A binder for this site on CathTA2_2539, an RNA-binding protein from Bacillales, had to satisfy several kinds of chemistry at once. A glycine-rich loop presented an aspartate between an isoleucine and a valine, with more valines on a neighboring strand and lysines on the surrounding helices. The problem was to cover the nonpolar surface without stranding charged groups or backbone atoms away from water. All binding effects and structures described here were predicted by computation, and none was measured.

Target sequence: MSYEKVKQAQKVKVGLKQTLKAVERGEAKEVIIAQDADPQLISRIKAACENHEVPVSYVDSMRKLGKVCGIDVGASSVVIEK

Starting antibody Fv: VH: QVQLQESGPGLVKPSETLSLTCTVSGGSDDDENYRWGWIRQPPGKGLEWIGSILEEGETSYNPSLKSRVTISVDTSKNQFSLKMNSMTAADTAVYYCARREYYSGGSGGGRGSFYFAYWGQGTLVTVSS VL: QSALTQPPSVSGAPGQRVAISCTGSSANIGDGLAVHWYQQLPRTAPKLLIYGNSNRPSGVPDRFSGSQSGTSASLVITGLQPEDEADYFCQSLDSDVNASVFGTGTKVTVL

A model of the two together, with the target as the first chain:
Amino acid sequence: MSYEKVKQAQKVKVGLKQTLKAVERGEAKEVIIAQDADPQLISRIKAACENHEVPVSYVDSMRKLGKVCGIDVGASSVVIEK
Amino acid sequence: QVQLQESGPGLVKPSETLSLTCTVSGGSDDDENYRWGWIRQPPGKGLEWIGSILEEGETSYNPSLKSRVTISVDTSKNQFSLKMNSMTAADTAVYYCARREYYSGGSGGGRGSFYFAYWGQGTLVTVSS
Amino acid sequence: QSALTQPPSVSGAPGQRVAISCTGSSANIGDGLAVHWYQQLPRTAPKLLIYGNSNRPSGVPDRFSGSQSGTSASLVITGLQPEDEADYFCQSLDSDVNASVFGTGTKVTVL
């Protein structure tokens, strides 16, 4: 479900820094977090999304999330932009 | 402004390990992962991706090379490196390091993916007895 | 690992239009993954020419354009110049094996 949403999205940014920037700038439509990512990273993104009222979805695998984003390494988080 | 420079030996004997270093200067501090890759080109032939690394150490390797390749990063020196074991004559090539950037989709359509935005000048590695 | 297929060579006279195809599969270009292009002048490193199917980085002339459709991508050079004589490579991700893949390369000759 969430993997297919990311795969079909047109405006995607990948990774912690890009996700936080988009959320804080009001550019984020939705954030997807891989649950096997570093817990401290998950906590930081979740907190930012709560503060900016950005929806969060979870997926089970960094590796699969990276694959659907078109990258050859795992992805801890993805932001779909407005 | 990103500049990349490969360094290491130009000659390696068969069965030995190649060790190359890429030194990075310039660039932005706003991207923290998925930045670096190694590519090679045998003389007169095409480009072959070797592998990529995050600054945090997560790697991805070309499946055909994976058993012999290690890529690592030293963030304190702005360096990343390539080790390739069991070199043979077929490994003679120009070796490039490169910085990757992420295309996020949108203006050109299509799904996001990495591209190699900046390349080093390349270093020829010859494998010869 | 599979490569993206390109014609080995194309040629044109100065001022003409040439097109370079990059043919992939449902695992890469056909899965919607963007295509990127590199120019390699003789005895130099590759240089980014087009990214994200059709975007030109600063300094790349507008006579270079890219597009993608189905399982293929195309690089078009209009107004061909002698300095365009180079090797051109496409690149995408193969999502089945999770690997960056380059095209087989095309030599452009200016007649």

Numbering is sequential along each chain and follows no antibody scheme. Binder residues are marked heavy or light, and all others belong to the target. Each design was compared with the reference, the best design up to that point, beginning with the starting Fv.

The first design tried heavy Gly109Ala; binding to the target held steady, per the model. Neither glycine nor alanine at this CDR-H3 position kept a lasting contact with the target, so the added methyl group apparently had nothing to engage. The reference was unchanged.

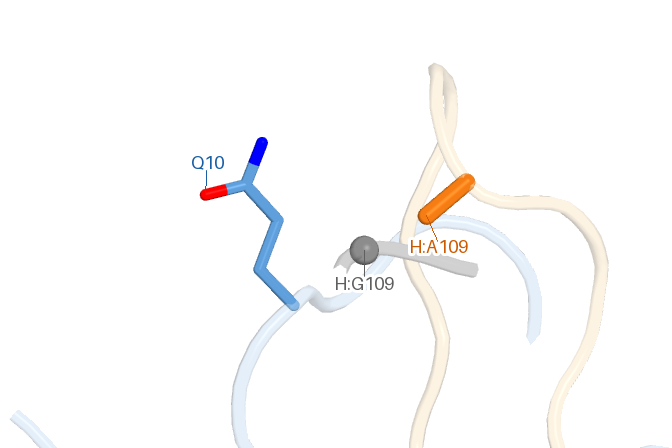
Heavy Gly109Ala near target Gln10, with the old side chain gray, the new one orange and target residues blue, as in all close-ups. Here and below, any dashes link polar atoms that lie close in one sampled model; the text follows the consensus of the predictions, so the two can differ.

The predicted consequence of heavy Ser60Leu was weakened binding. This CDR-H2 serine had rested against Asp72 and hydrogen-bonded to its backbone. The variant could not be placed reliably on the target, but a branched hydrocarbon cannot make that side-chain hydrogen bond and may have crowded the loop. Serine stayed.

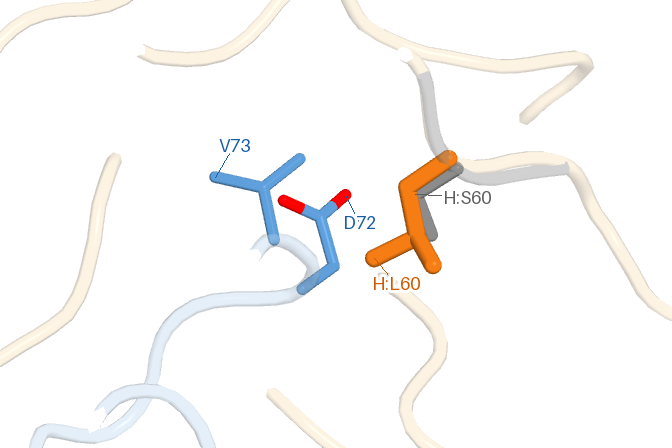
Heavy Ser60Leu laid onto the earlier design's pose, beside target Asp72 and Val73.

The heavy Ser60Asn + heavy Arg111Thr + heavy Phe114Val variant was expected to bind about as well as the reference. Asparagine kept the hydrogen bond to the Asp72 backbone and also reached Val73. In CDR-H3, threonine gave up the arginine's bonds to the Lys67 and Val68 backbones, but removed a positive charge from beside Lys7. Valine still touched Ile71, and its backbone bonded to that of Gly70. Gains and losses may have canceled, and none of these mutations was kept.

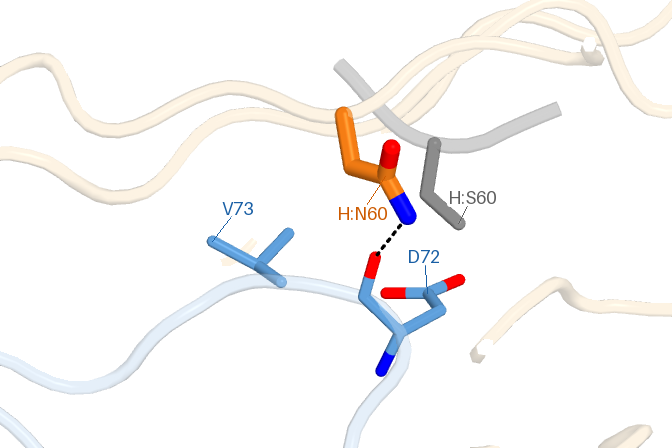
Heavy Ser60Asn with target Asp72 and Val73.

The next design tried light Asn98Gln; modeled binding rose. The CDR-L3 asparagine had simply leaned on Asp72. Glutamine kept that contact, added Lys67 and hydrogen-bonded to the backbones of Ile71 and Val73. Its extra methylene probably brought the amide within reach of the loop's main chain. This design became the reference.

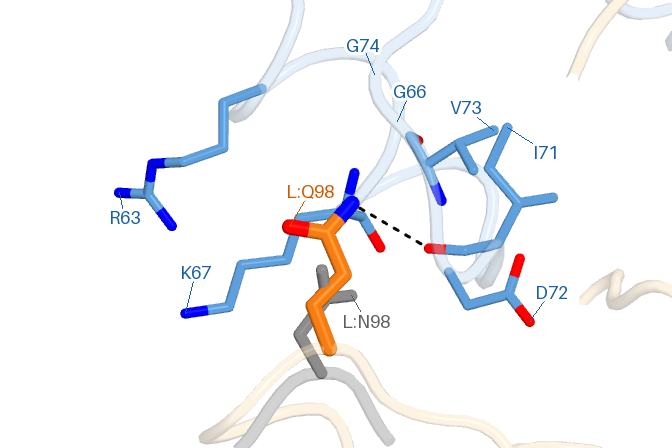
Light Asn98Gln among target Lys67, Ile71, Asp72 and Val73.

The computed consequence of heavy Gly106Asn was preserved binding. Both residues only grazed Gln10 from CDR-H3, which suggested a tolerant position at the rim. Heavy Glu56 lost its contact with Leu41 at no evident cost. The mutation was not retained.

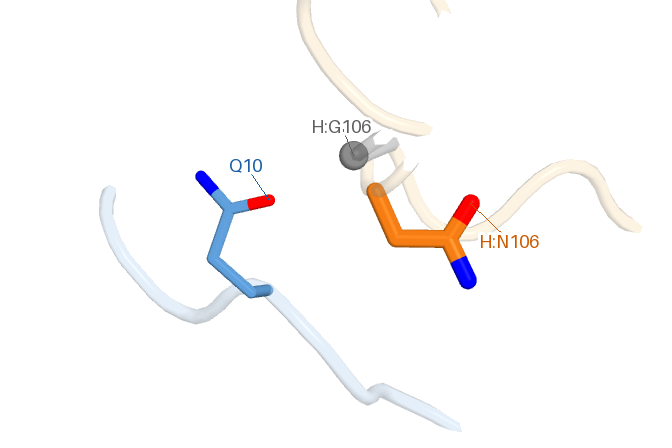
Heavy Gly106Asn beside target Gln10.

The heavy Gly112Asp variant was predicted to bind far less avidly than the reference. The CDR-H3 glycine had just brushed Cys69 and Gly70, and no dependable complex emerged with aspartate. A carboxylate there may have lacked both room and a partner to repay its loss of water. Glycine remained.

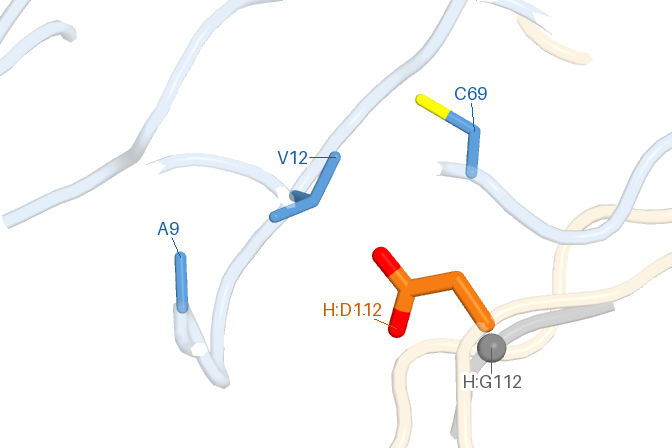
Heavy Gly112Asp laid onto the earlier design's pose, with target Ala9, Val12 and Cys69.

Heavy Ser60Pro + heavy Phe114Tyr + light Leu93Gly was tried; binding dropped sharply, per the model. The serine had bonded to the Asp72 backbone, the phenylalanine had covered Ile71, and the CDR-L3 leucine had lain along Gly70, Ile71 and Asp72. Proline removed a hydroxyl, tyrosine added one beside nonpolar surface, and glycine deleted a packing side chain. With the resulting pose uncertain, the loss could not be assigned to any one mutation, and the reference stood.

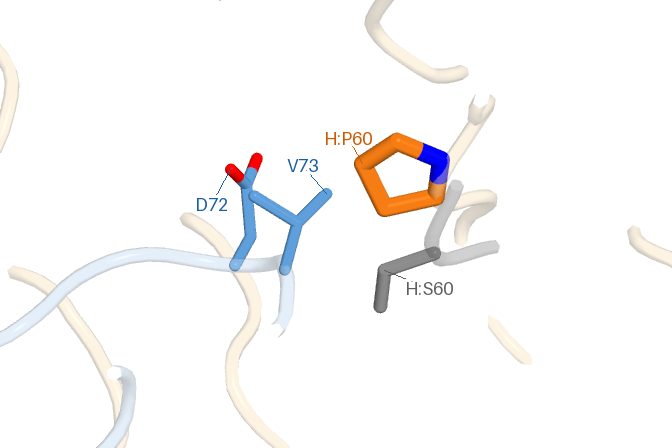
Heavy Ser60Pro with target Asp72 and Val73.

The predicted consequence of light Ser95Gly was strengthened binding. Serine had made only glancing contact with Lys67, whereas glycine hydrogen-bonded to that residue through its own backbone. Glycine's conformational freedom may have let CDR-L3 turn a peptide group toward the lysine. The mutation joined light Gln98 in the reference.

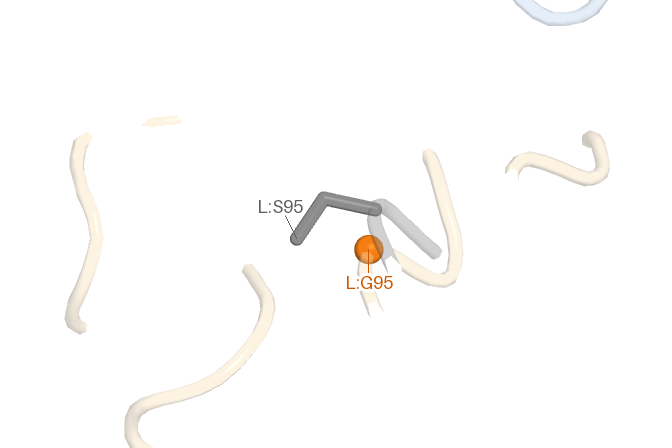
Light Ser95Gly, with no target residue close enough to be drawn.

The heavy Asp29Pro variant was expected to bind less avidly than the reference. The backbone of this CDR-H1 aspartate had hydrogen-bonded to Lys21, while proline held no persistent contact. Its ring restricts the main chain and plausibly disfavored the shape needed for that bond. Aspartate was kept.

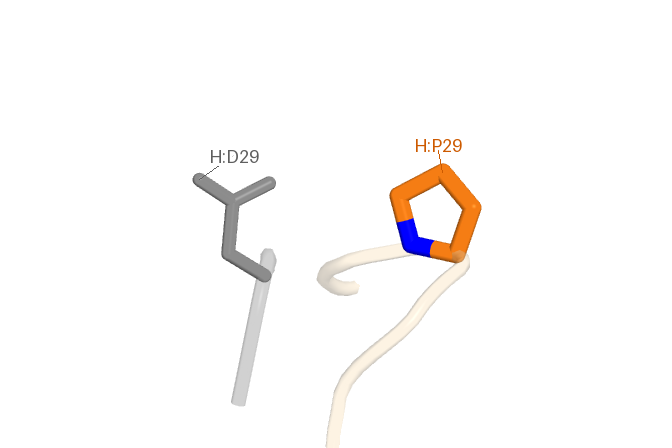
Heavy Asp29Pro, with the old binder laid onto the new pose and no target residue close enough to be drawn.

Another design tried heavy Thr59Val + light Asp31Asn + light Ser100Ala; modeled binding fell steeply. The threonine had scarcely met Val73, but light Asp31 had formed a salt bridge with Lys7, and light Ser100 a hydrogen bond with Asp72. Although conservative in size, each mutation removed a hydroxyl or a charge. The variant had no trustworthy pose and the individual costs remained unresolved, so all were left behind.

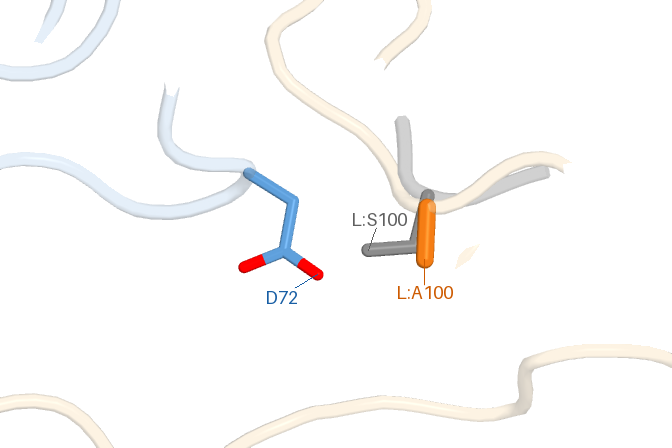
Light Ser100Ala laid onto the earlier design's pose, beside target Asp72.

The computed consequence of heavy Tyr102Asn was greatly weakened binding. This CDR-H3 tyrosine had spread across Val12, Val14, Cys69 and Ile71 while hydrogen-bonding to the Cys69 backbone. The variant could not be positioned with confidence. Asparagine was probably too short and polar to replace a ring spanning the nonpolar surface between strand and loop. Tyrosine stayed.

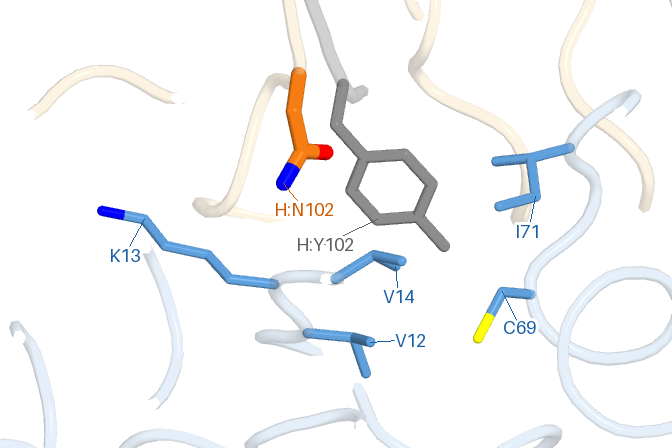
Heavy Tyr102Asn facing target Val12, Val14, Cys69 and Ile71.

The heavy Arg100Trp variant was predicted to bind more avidly than the reference. This CDR-H3 mutation traded a salt bridge with Asp72 for packing against Val14, Ile71 and Val73. Covering those side chains with an indole apparently outweighed the ion pair, perhaps because Asp72 had other polar partners. Elsewhere, heavy Leu54 reached Ala75, heavy Phe114 met Asp72, and the light Val97 backbone bonded to Arg63, while hydrogen bonds from heavy Asp29 to Lys21 and heavy Glu56 to Ser76 disappeared. Tryptophan was carried forward.

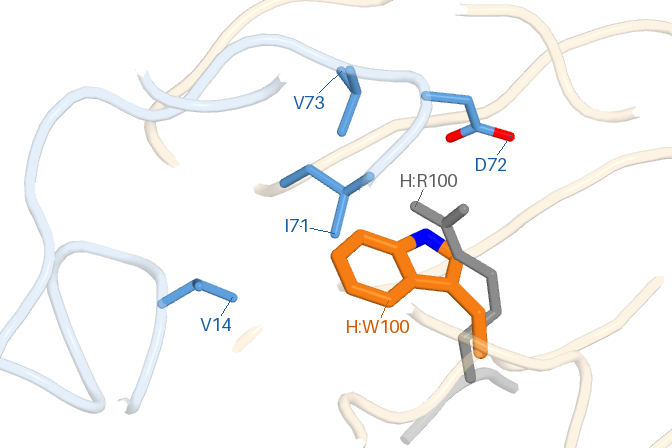
Heavy Arg100Trp with target Val14, Ile71, Asp72 and Val73.

Heavy Leu54Asn + light Gly95Met was tried; binding dropped a long way, per the model. The CDR-H2 leucine had sat against Val73 and Ala75, and the glycine backbone had bonded to Lys67. Asparagine may have been too polar for the first site, and methionine too bulky or restrictive for the second. No reliable structure was available to separate these explanations, and the reference was unchanged.

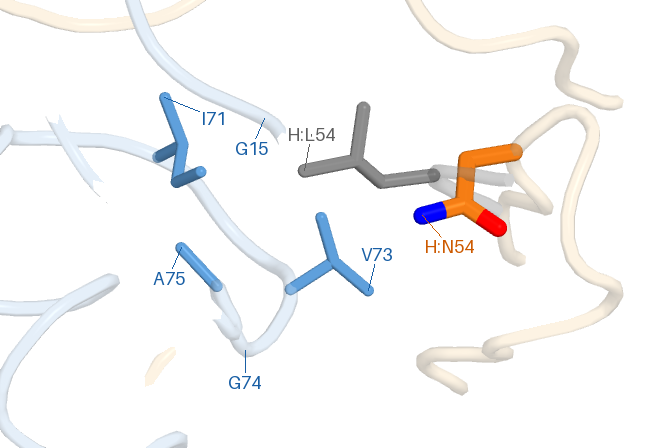
Heavy Leu54Asn laid onto the earlier design's pose, near target Gly15, Ile71, Val73 and Ala75.

The predicted consequence of heavy Leu54Phe + light Asp31Thr was strengthened binding. Phenylalanine kept Val73 and Ala75 and extended onto Val14, Gly15 and Ile71. Threonine in CDR-L1 gave up the Lys7 salt bridge and found no stable replacement. Heavy Glu55 gained hydrogen bonds to Ser76 and heavy Ser113 met Gly70, while heavy Trp100 left Val14 and bonds from heavy Glu32 to Lys17 and heavy Arg111 to Lys67 lapsed. Broader aromatic coverage was a plausible source of the gain, though neither mutation was tested alone. Both entered the reference.

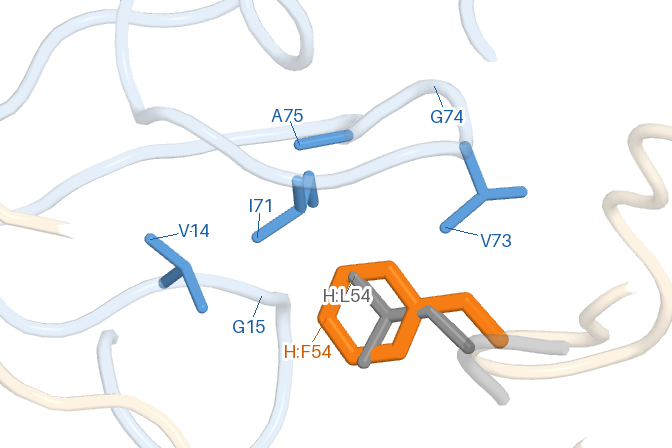
Heavy Leu54Phe among target Val14, Gly15, Ile71, Val73 and Ala75.

The heavy Phe114Tyr variant was expected to bind much less avidly than the reference. Tyrosine preserved the backbone bond with Gly70 and the packing against Ile71 and Asp72. It also hydrogen-bonded to Asp72, but light Ser100 lost its own bond to that residue. The new hydroxyl may have disturbed the polar network around the aspartate, although this exchange alone hardly explained so large a loss. The mutation was not kept.

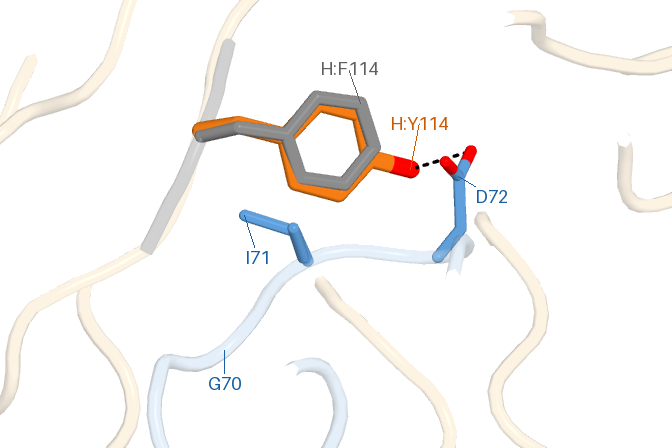
Heavy Phe114Tyr with target Gly70, Ile71 and Asp72.

The following design tried heavy Trp100Gly + heavy Arg111Gly; computed binding dropped sharply. Removing the indole ended its contact with Ile71. Removing the arginine cost a bond to the Val68 backbone and left only a faint touch on Lys7. Contacts around Gly15, Leu16 and Lys17 also rearranged, and heavy Phe54 left Ala75. Since heavy Arg111 had earlier been replaced without net cost, tryptophan seemed the likelier loss, but no design isolated it. Both residues stayed.

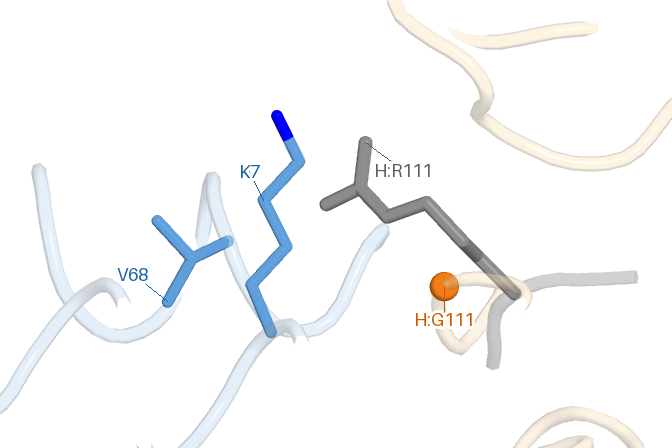
Heavy Arg111Gly with target Lys7 and Val68.

The modeled consequence of heavy Ser60Gly + heavy Gly106Asn + heavy Phe114Met was strengthened binding. Glycine surrendered the bond to the Asp72 backbone, and asparagine merely skimmed Lys11. Methionine reproduced the phenylalanine's contacts with Gly70, Ile71 and Asp72. Heavy Glu55 shifted from Ser76 toward Leu16 and the Lys17 backbone, light Leu33 met Gly70, and heavy Phe54 lost Ala75. These contacts did not single out a cause. The whole set passed into the reference.

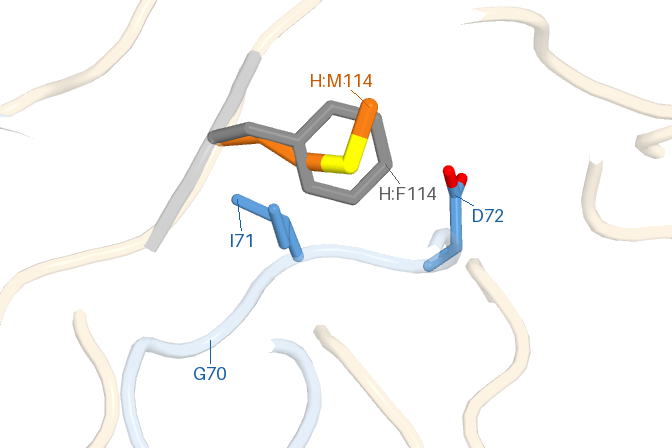
Heavy Phe114Met with target Gly70, Ile71 and Asp72.

The heavy Met114Phe variant was predicted to bind less avidly than the reference. This reversal isolated the position and showed that methionine was favored in this background. Both residues bonded to the Gly70 backbone and pressed against Ile71 and Asp72, and heavy Phe54 even regained Ala75, so the contacts left the difference unexplained. A flexible thioether may have fitted the loop more easily than a rigid ring. Methionine was retained.

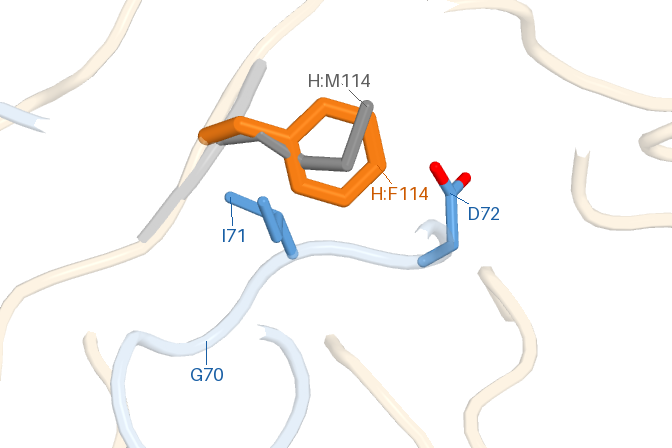
Heavy Met114Phe with target Gly70, Ile71 and Asp72.

The best design overall carried heavy Leu54Phe + heavy Ser60Gly + heavy Arg100Trp + heavy Gly106Asn + heavy Phe114Met + light Asp31Thr + light Ser95Gly + light Asn98Gln. It was predicted to bind far better than the starting Fv, and its interface was modeled with confidence.

Final sequence: VH: QVQLQESGPGLVKPSETLSLTCTVSGGSDDDENYRWGWIRQPPGKGLEWIGSIFEEGETGYNPSLKSRVTISVDTSKNQFSLKMNSMTAADTAVYYCARWEYYSGNSGGGRGSMYFAYWGQGTLVTVSS VL: QSALTQPPSVSGAPGQRVAISCTGSSANIGTGLAVHWYQQLPRTAPKLLIYGNSNRPSGVPDRFSGSQSGTSASLVITGLQPEDEADYFCQSLDGDVQASVFGTGTKVTVL

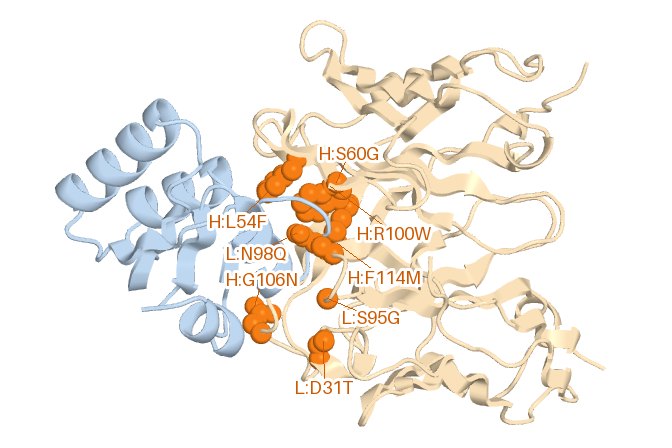
The whole final complex, with the target pale blue, the binder pale orange and side chains that differ from the start as orange spheres.

Taken together, the predictions favored broad aromatic coverage of the target's Val12, Val14, Ile71 and Val73, supplied by heavy Phe54, Trp100 and Tyr102. Beside them, methionine at heavy 114 and leucine at light 93 lay along the loop from Gly70 to Asp72. The salt bridge to Asp72 was dispensable when tryptophan replaced it, leaving neutral hydrogen-bond donors at heavy Trp49, heavy Ser52 and light Ser100. The predictions also favored glutamine at light 98, long enough to reach the loop backbone, and glycine at light 95 near Lys67. Heavy 60 accepted serine and, alongside other mutations, glycine or asparagine, while heavy 106 and 109 appeared tolerant.

The predictions argued against a short polar residue at heavy 102, aspartate at heavy 112, tyrosine at heavy 114, leucine at heavy 60 and proline at heavy 29. Less certainly, because the evidence came from combined mutations, they discouraged stripping nonpolar bulk from heavy 54, heavy 100 or light 93, or the hydroxyl from light 100. The favored binder covered the hydrophobic patch fully while leaving room for hydrogen bonds to Asp72 and the backbone around it.